# A nanobody against a Chlorobium heavy metal transport protein

Our target is a heavy metal transport/detoxification protein from Chlorobium, or possibly one domain of it: MQKEFVVTGMRCSSCENLVKEALEELYGVEEVRVSHSEGVVAVSYEPSMVSSAAMIAVIEEQGFKVVS

Our starting nanobody is: QVQLQESGGGLVQPGGSLRLSCAASGLTLNIPAMGWFRQAPGKEREFVAMIIWKRGRTDYADSVKGRFTISRDNGKNTVYLQMDSLKPEDTAVYYCAAKQSYLLFSTDESKFSSWGQGTQVTVSS

Here is the predicted structure of the unmutated complex.
């Protein structure tokens, strides 16, 4: 299953690595793409193993805000 | 709800080696990192080593780099600390700790939510 989050507050490519590596540590997350310039986090995941709410919480723990 | 149990501490001469183990039990799903801290008498507890669980990435305090190696066994929910070339200044109580925070690269002890009771390591001739 795929989900795209709109995320504000990422200002450089190192922010991308923080988010990507954190999400990849969640069981059920398969593939993560992050673009700070587009303000987007795209995730492939297994919905029976991980929820959107869990992924949002991980993104926001890094100091960024999920708009949608 | 994660319980941590350390083992492997003891008395060793300078230049010797010890291997610490820490077994995790209870609610162990989604623990992104585990590590070791130590506290010498009269000093603050300090970071020693950490391993990020799924990908196995490691981080070490400068004072132990090249001498200590952290590893894990996914099948046993266990982390190990191999301590080589031990020095008297390594004498401390060693605590196993688990991080449930996804601030993966922080080594601040406030990010570690579960702690073992500690195992004594004494390096003395």
């Amino acid at each position: 299953m795929q989900k795209e989050f709109v995320v504000t507050g990422m200002r450089c490519s190192s922010c991308e690595n923080l988010v990507k590596e954190a999400l990849e540590e969640l069981y059920g997350v398969e593939e993560v793409r992050v673009s700070h310039s587009e303000g987007v986090v795209a995730v492939s995941y297994e919905p029976s193993m991980v929820s959107s709410a869990a992924m949002i919480a991980v993104i926001e723990e890094q100091g960024f805000k999920v708009v949608s | 709800q994660v319980q941590l149990q350390e083992s492997g501490g003891g008395l060793v001469q300078p230049g010797g080696s010890l291997r610490l183990s820490c077994a995790a039990s209870g609610l162990t799903l989604n623990i992104p990192a585990m590590g070791w801290f130590r506290q010498a008498p009269g000093k603050e507890r300090e970071f020693v080593a950490m391993i990020i669980w799924k990908r196995g990435r490691t981080d070490y305090a400068d004072s132990v780099k090249g001498r200590f190696t952290i590893s894990r066994d996914n099948g046993k929910n266990t982390v190990y600390l191999q301590m080589d070339s031990l020095k008297p200044e390594d004498t401390a109580v060693y605590y196993c700790a688990a991080k449930q925070s996804y601030l993966l690269f922080s080594t601040d002890e406030s990010k570690f939510s579960s702690w073992g009771q500690g195992t004594q390591v004494t390096v003395s001739s």

The site spans two target helices, one bearing Leu18, Glu21, Ala22, Glu24 and Glu25, the other Val58, Glu61 and Gln62. It extends through the loop from Leu26 to Val29 and reaches Glu30 on a strand. The nanobody approaches this acidic surface mainly with its CDR2 and CDR3 loops.

All structures and effects on binding here are computed, and none has been tested experimentally. Numbering is sequential along each chain rather than by an antibody scheme. Every substitution is in the nanobody, and each mutant is built from and compared with the incumbent, the best design so far.

## The glutamates and the hydrophobic patch

We begin with proline 32 to lysine, arginine 57 to asparagine and serine 101 to tyrosine. The mutant ranks far lower, and no reliable binding geometry emerges. In the starting design, Pro32 grazes the target's Glu25, Arg57 forms a salt bridge with Glu21, and Ser101 hydrogen-bonds to Glu61. Losing the charge or crowding the serine's place could hurt, but we cannot separate the causes.

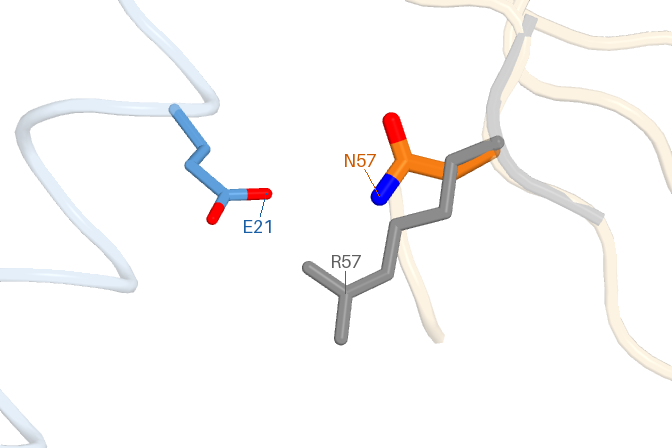
Arginine 57 to asparagine is overlaid on the earlier pose near target Glu21, with the old side chain gray, the new one orange and the target blue. Dashes in these pictures mark polar contacts in a single prediction; some don't hold up in repeat predictions, and the text doesn't count them.

Tyrosine 102 to methionine is expected to reduce affinity. The tyrosine lies against the target's Ala22, Glu25, Leu26 and Val58, while its backbone hydrogen-bonds to Glu61 and Gln62. Methionine keeps those bonds but loses Leu26 and Val58. A slender, flexible chain apparently covers this hydrophobic patch less well than a ring.

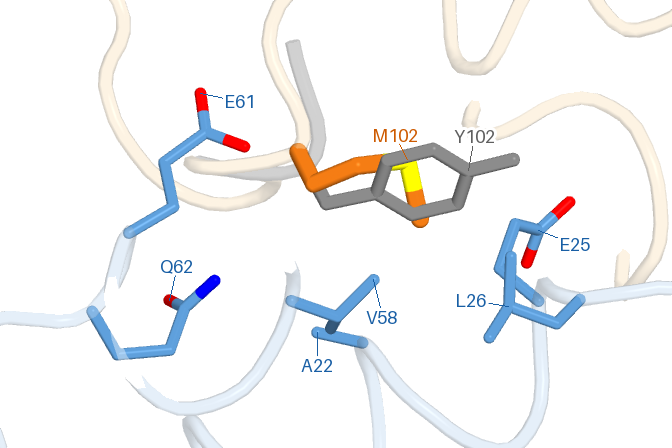
Tyrosine 102 to methionine appears with target Ala22, Glu25, Leu26, Val58, Glu61 and Gln62.

Phenylalanine 105 to arginine is predicted to be helpful. Phenylalanine rests on the target's Leu18 and Glu21. Arginine still lies against Leu18 and adds a salt bridge to Glu21, so its long stem and charged tip seem to suit this mixed surface. The binder's Leu29 also picks up contact with target Tyr27. This mutant becomes the incumbent.

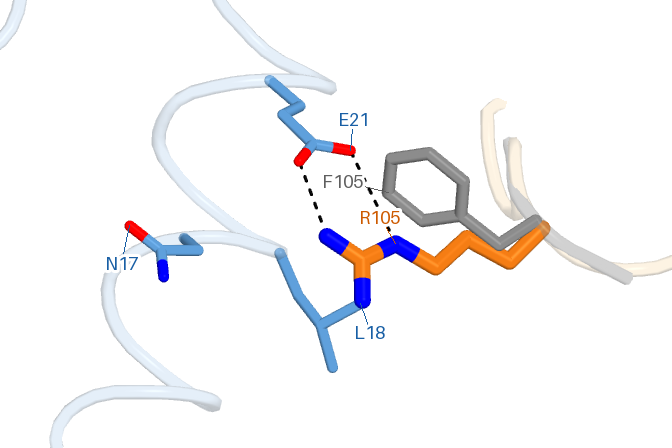
Phenylalanine 105 to arginine is shown beside target Asn17, Leu18 and Glu21.

Now take arginine 57 to lysine, serine 101 to threonine and tyrosine 102 to threonine. Together they rank much lower, leaving the docking uncertain. Arg57 only brushes target Glu21 in this incumbent, whereas Ser101 bonds to Glu61 and Tyr102 covers the patch. Removing the ring is a plausible cause, though it is not isolated.

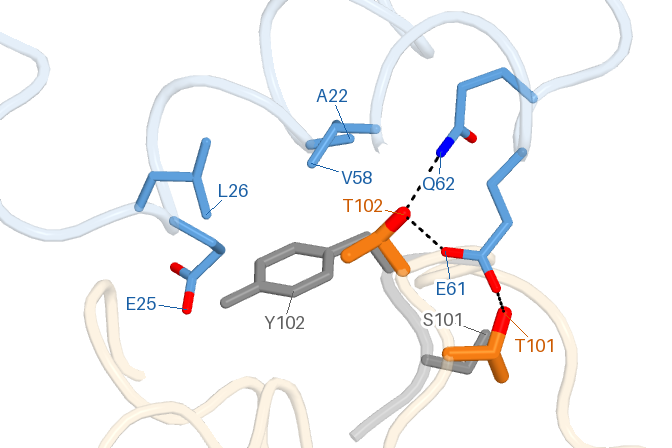
Tyrosine 102 to threonine and serine 101 to threonine face target Ala22, Glu25, Leu26, Val58, Glu61 and Gln62.

Aspartate 108 to serine is predicted to be harmless, with no clear gain. Neither side chain keeps up any contact with the target, so removing this negative charge seems to matter little. We keep the aspartate.

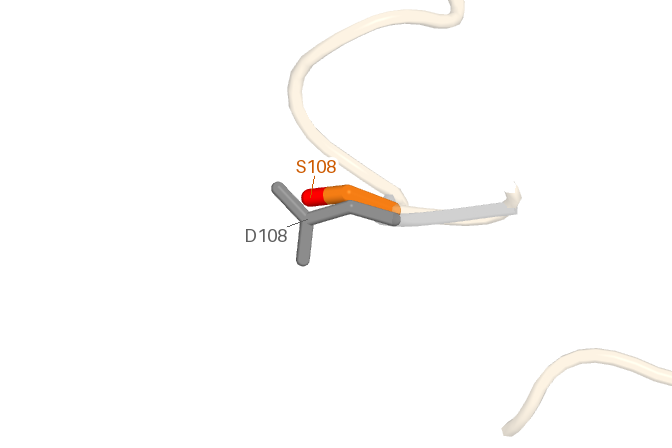
Aspartate 108 to serine is shown with no target residue close enough to draw.

## CDR3 and the neighboring loops

Serine 101 to valine, tyrosine 102 to tryptophan and leucine 103 to isoleucine are expected to reduce affinity sharply. Valine touches target Glu61 but cannot supply serine's side-chain hydrogen bond. Tryptophan reaches Glu61 and loses Ala22, while isoleucine keeps Glu61 and gives up leucine's contact with Gln62.

CDR2 gains some contacts, but the binder's Lys54 loses its backbone bond to target Glu25, and Leu29 leaves target Tyr27. An aromatic residue at 102 is evidently no guarantee when its neighbors change too.

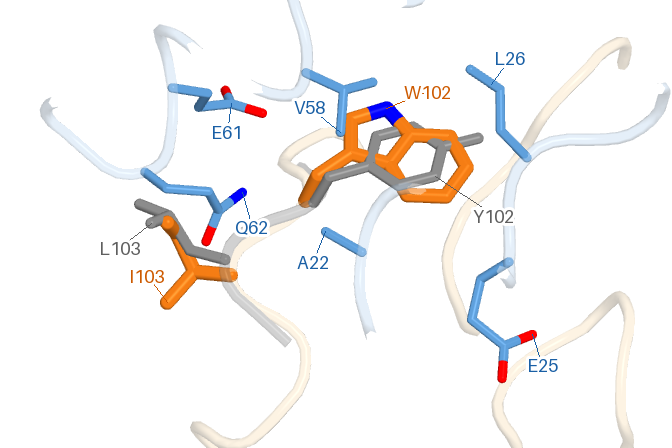
Tyrosine 102 to tryptophan and leucine 103 to isoleucine appear against target Ala22, Glu25, Leu26, Val58, Glu61 and Gln62.

The next mutant combines asparagine 30 to tyrosine, leucine 103 to phenylalanine and arginine 105 to phenylalanine. It ranks far lower and has no convincing bound arrangement. In the incumbent, Asn30 bonds to the backbone of target Tyr27, Leu103 rests on Glu61 and Gln62, and Arg105 pairs with Glu21. We already know arginine outranks phenylalanine at 105, but the added bulk elsewhere may contribute.

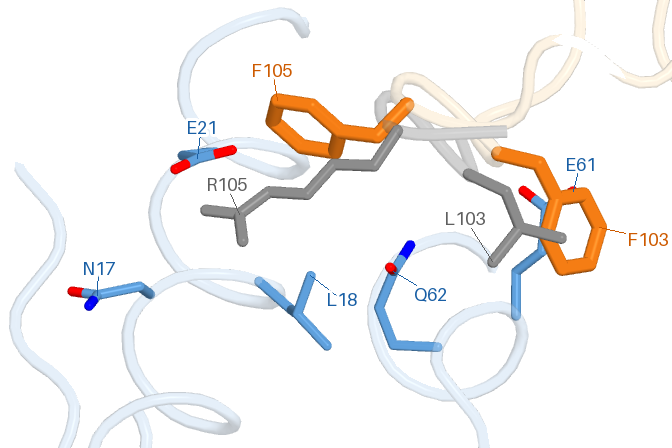
Arginine 105 to phenylalanine and leucine 103 to phenylalanine are overlaid on the earlier pose by target Leu18, Glu21, Glu61 and Gln62.

With asparagine 30 to lysine, isoleucine 52 to methionine and tyrosine 102 to phenylalanine, the design ranks higher. Lys30 gives up the bond to target Tyr27 and only skims Met49. Met52 rests on Glu25 as isoleucine did, and Phe102 preserves tyrosine's contacts, suggesting the hydroxyl is dispensable.

Nearby, the binder's Lys54 and Arg55 gain packing against target Glu24, and Lys54 adds a bond to the Val29 backbone. A better-seated CDR2 may explain the gain, though no single substitution earns the credit. All three carry forward.

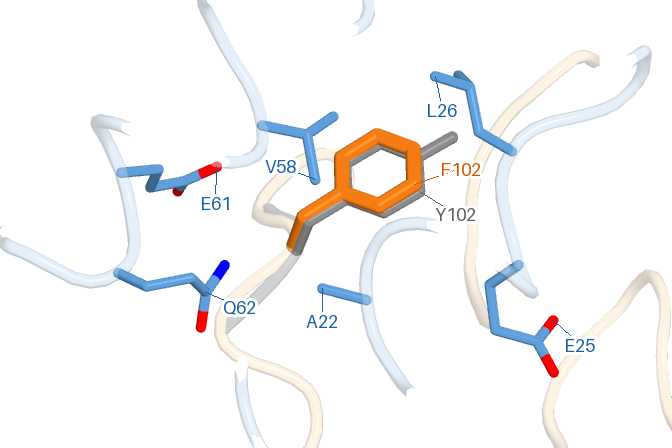
Tyrosine 102 to phenylalanine is shown with target Ala22, Glu25, Leu26, Val58, Glu61 and Gln62.

Lysine 30 to asparagine, phenylalanine 102 to tyrosine and arginine 105 to histidine leave the ranking about level. Asn30 makes no lasting contact, and the two rings at 102 touch the same residues. His105 loses target Leu18 and replaces the Glu21 salt bridge with a hydrogen bond. In this combination, a polar partner for Glu21 seems sufficient. The incumbent stays.

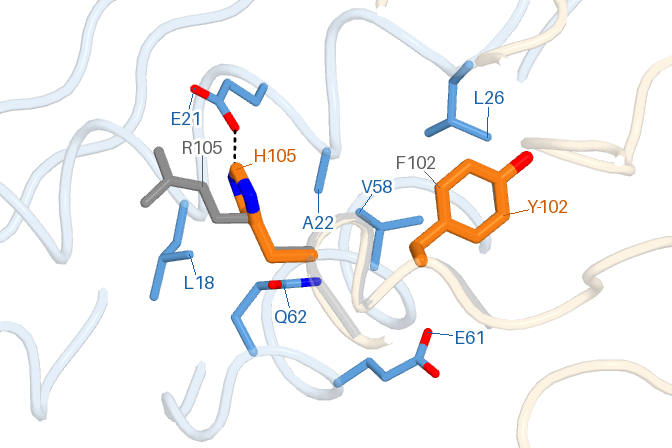
Phenylalanine 102 to tyrosine and arginine 105 to histidine appear with target Leu18, Glu21, Ala22, Leu26 and Val58.

## The acidic helix end and the aromatic contact

Lysine 30 to leucine, proline 32 to valine and arginine 55 to phenylalanine are predicted to be very harmful. Leu30 has no steady partner, and Val32 grazes target Glu25 as proline did. Phe55 still lies against Glu24 and Glu25 but loses the backbone bond to Glu25. Neighboring Lys54 loses its packing on Glu24 and its bond to Val29. Putting an uncharged ring among these glutamates may unsettle the loop.

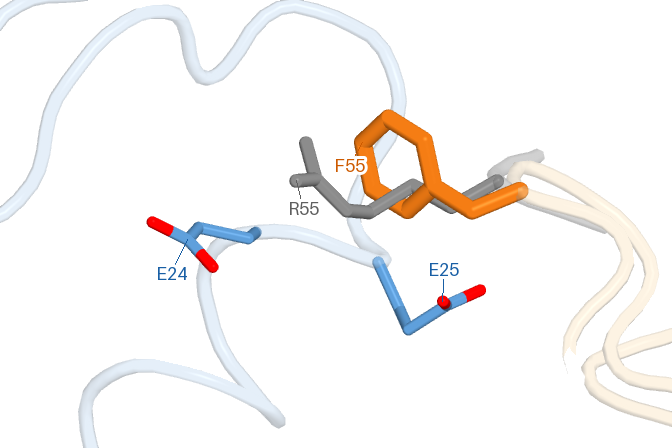
Arginine 55 to phenylalanine sits beside target Glu24 and Glu25.

Phenylalanine 102 to isoleucine, on its own, ranks far lower. The ring spans target Ala22, Glu25, Leu26 and Val58, but with isoleucine the complex cannot be placed reliably. Both side chains are hydrophobic, so shape probably matters: a short, branched chain cannot mimic a flat ring.

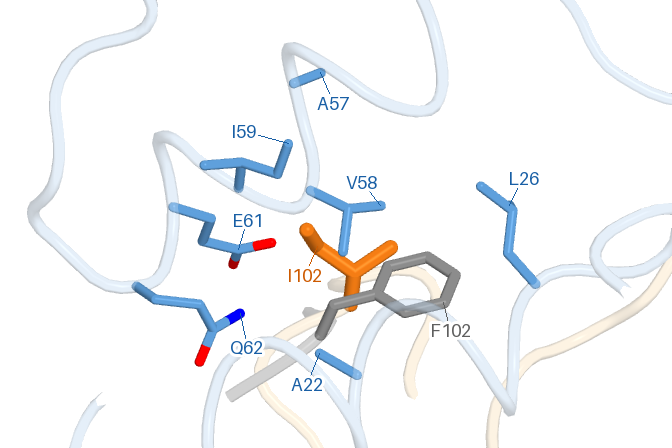
Phenylalanine 102 to isoleucine is overlaid on the earlier pose near target Ala22, Leu26, Val58, Glu61 and Gln62.

Consider lysine 54 to histidine, arginine 55 to phenylalanine and arginine 57 to glutamate. We expect a large loss of affinity, and the model offers no trustworthy complex. In the incumbent, Lys54 bonds to the target backbone at Glu24, Leu26 and Val29, Arg55 lies along Glu24 and Glu25, and Arg57 pairs with Glu21. Stripping these positive charges and adding a negative one likely makes CDR2 a poor electrostatic match.

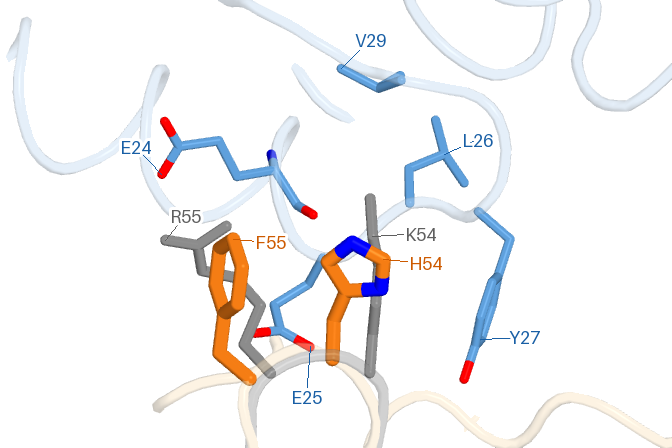
Lysine 54 to histidine and arginine 55 to phenylalanine are overlaid on the earlier pose by target Glu24, Glu25, Leu26, Tyr27 and Val29.

Aspartate 108 to serine returns on the current incumbent, and the ranking is essentially unchanged. Again, neither residue has a steady target partner, and we leave the substitution out.

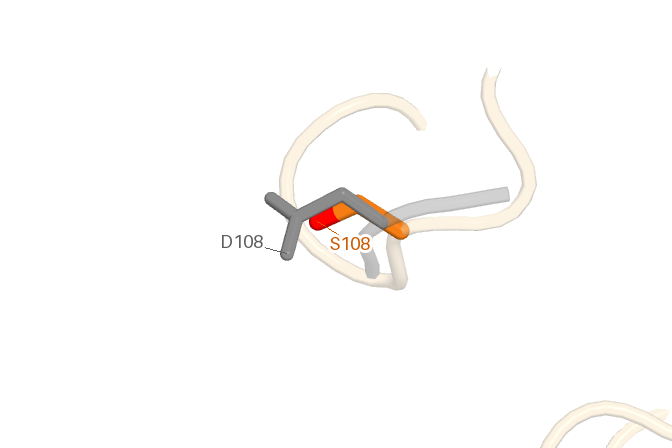
Aspartate 108 to serine appears without any target residue in drawing range.

Tryptophan 53 to leucine, phenylalanine 102 to serine and arginine 105 to lysine rank much lower, with no dependable docking. Beforehand, Trp53 leans on target Tyr27, Phe102 covers the patch, and Arg105 meets Leu18 and Glu21. Lysine preserves the charge, so the lost rings are the likelier suspects.

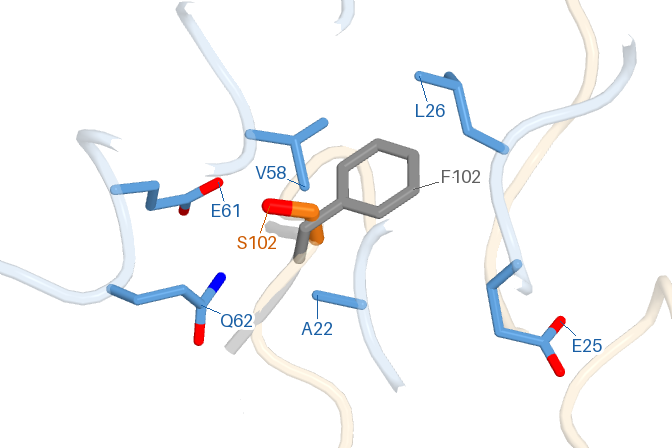
Phenylalanine 102 to serine is overlaid on the earlier pose with target Ala22, Glu25, Leu26 and Val58.

## The second helix and the periphery

For serine 101 to asparagine, phenylalanine 102 to tyrosine and leucine 103 to glycine, the prediction is severe harm, and the bound orientation is unresolved. Tyrosine serves well at 102 in other designs, which points to its neighbors. Asparagine may not reproduce serine's bond to target Glu61, and glycine removes the side chain that lies on Glu61 and Gln62.

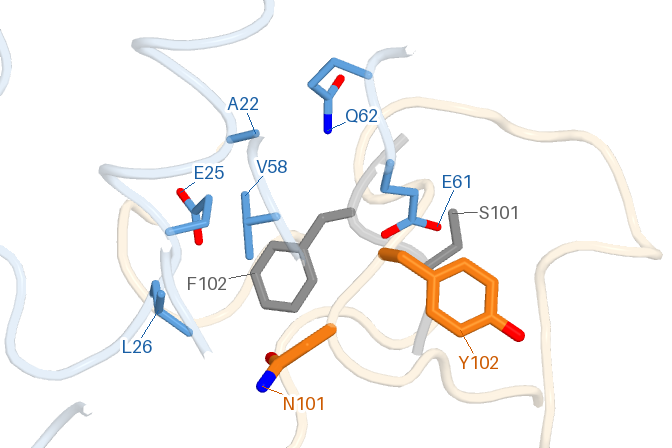
Phenylalanine 102 to tyrosine and serine 101 to asparagine are overlaid on the earlier pose near target Leu26, Val58, Glu61 and Gln62.

Leucine 29 to phenylalanine, phenylalanine 112 to tyrosine and serine 113 to aspartate are expected to enhance affinity. None of these positions touches the target steadily, before or after, so their own contacts do not explain the gain.

Elsewhere, the binder's Met52 reaches target Glu21, Trp53 makes a backbone bond to Glu25, and Arg55 bonds to the Glu30 backbone. Meanwhile, Lys54 loses packing on Glu24, and Leu104 leaves Glu21. The effect may be indirect, through loop shape. We keep all three.

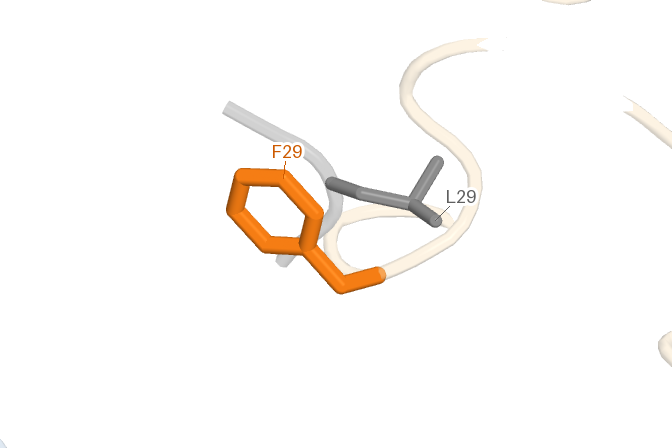
Leucine 29 to phenylalanine is shown with no target residue near enough to include.

## The whole interface

That mutant is the best overall and ranks far above the start, with a confidently modeled interface. It carries Phe29, Lys30, Met52, Phe102, Arg105, Tyr112 and Asp113.

Its sequence is: QVQLQESGGGLVQPGGSLRLSCAASGLTFKIPAMGWFRQAPGKEREFVAMIMWKRGRTDYADSVKGRFTISRDNGKNTVYLQMDSLKPEDTAVYYCAAKQSFLLRSTDESKYDSWGQGTQVTVSS

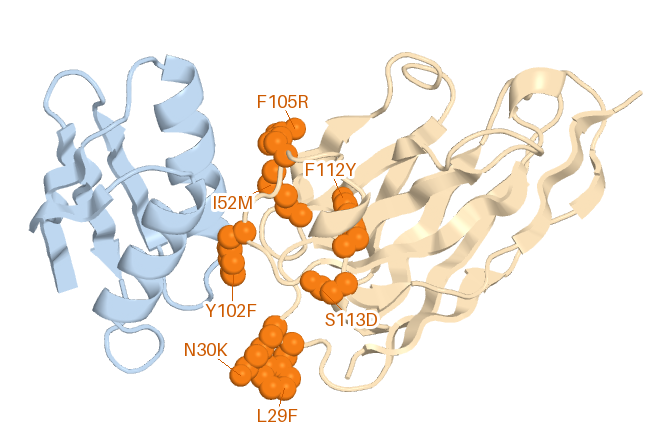
The final complex shows the target in pale blue and the binder in pale orange, with side chains that differ from the start as orange spheres.

So what does this target want? The predictions favor phenylalanine or tyrosine at binder position 102, covering the target's Ala22, Leu26 and Val58. They favor keeping its neighbors, a small hydrogen-bonding Ser101 for Glu61 and Leu103 against Glu61 and Gln62, though these are only varied in combination. At 105, arginine suits Leu18 and Glu21, and histidine is tolerated in one mutant.

In CDR2, the predictions favor long, positive side chains: Lys54 for the target's backbone, and Arg55 and Arg57 for Glu24 and Glu21. Met52 and Trp53 complete the contact with Glu25. The predictions argue against nonaromatic residues at 102, against combinations that enlarge Ser101 or replace Leu103, and against stripping positive charge from CDR2.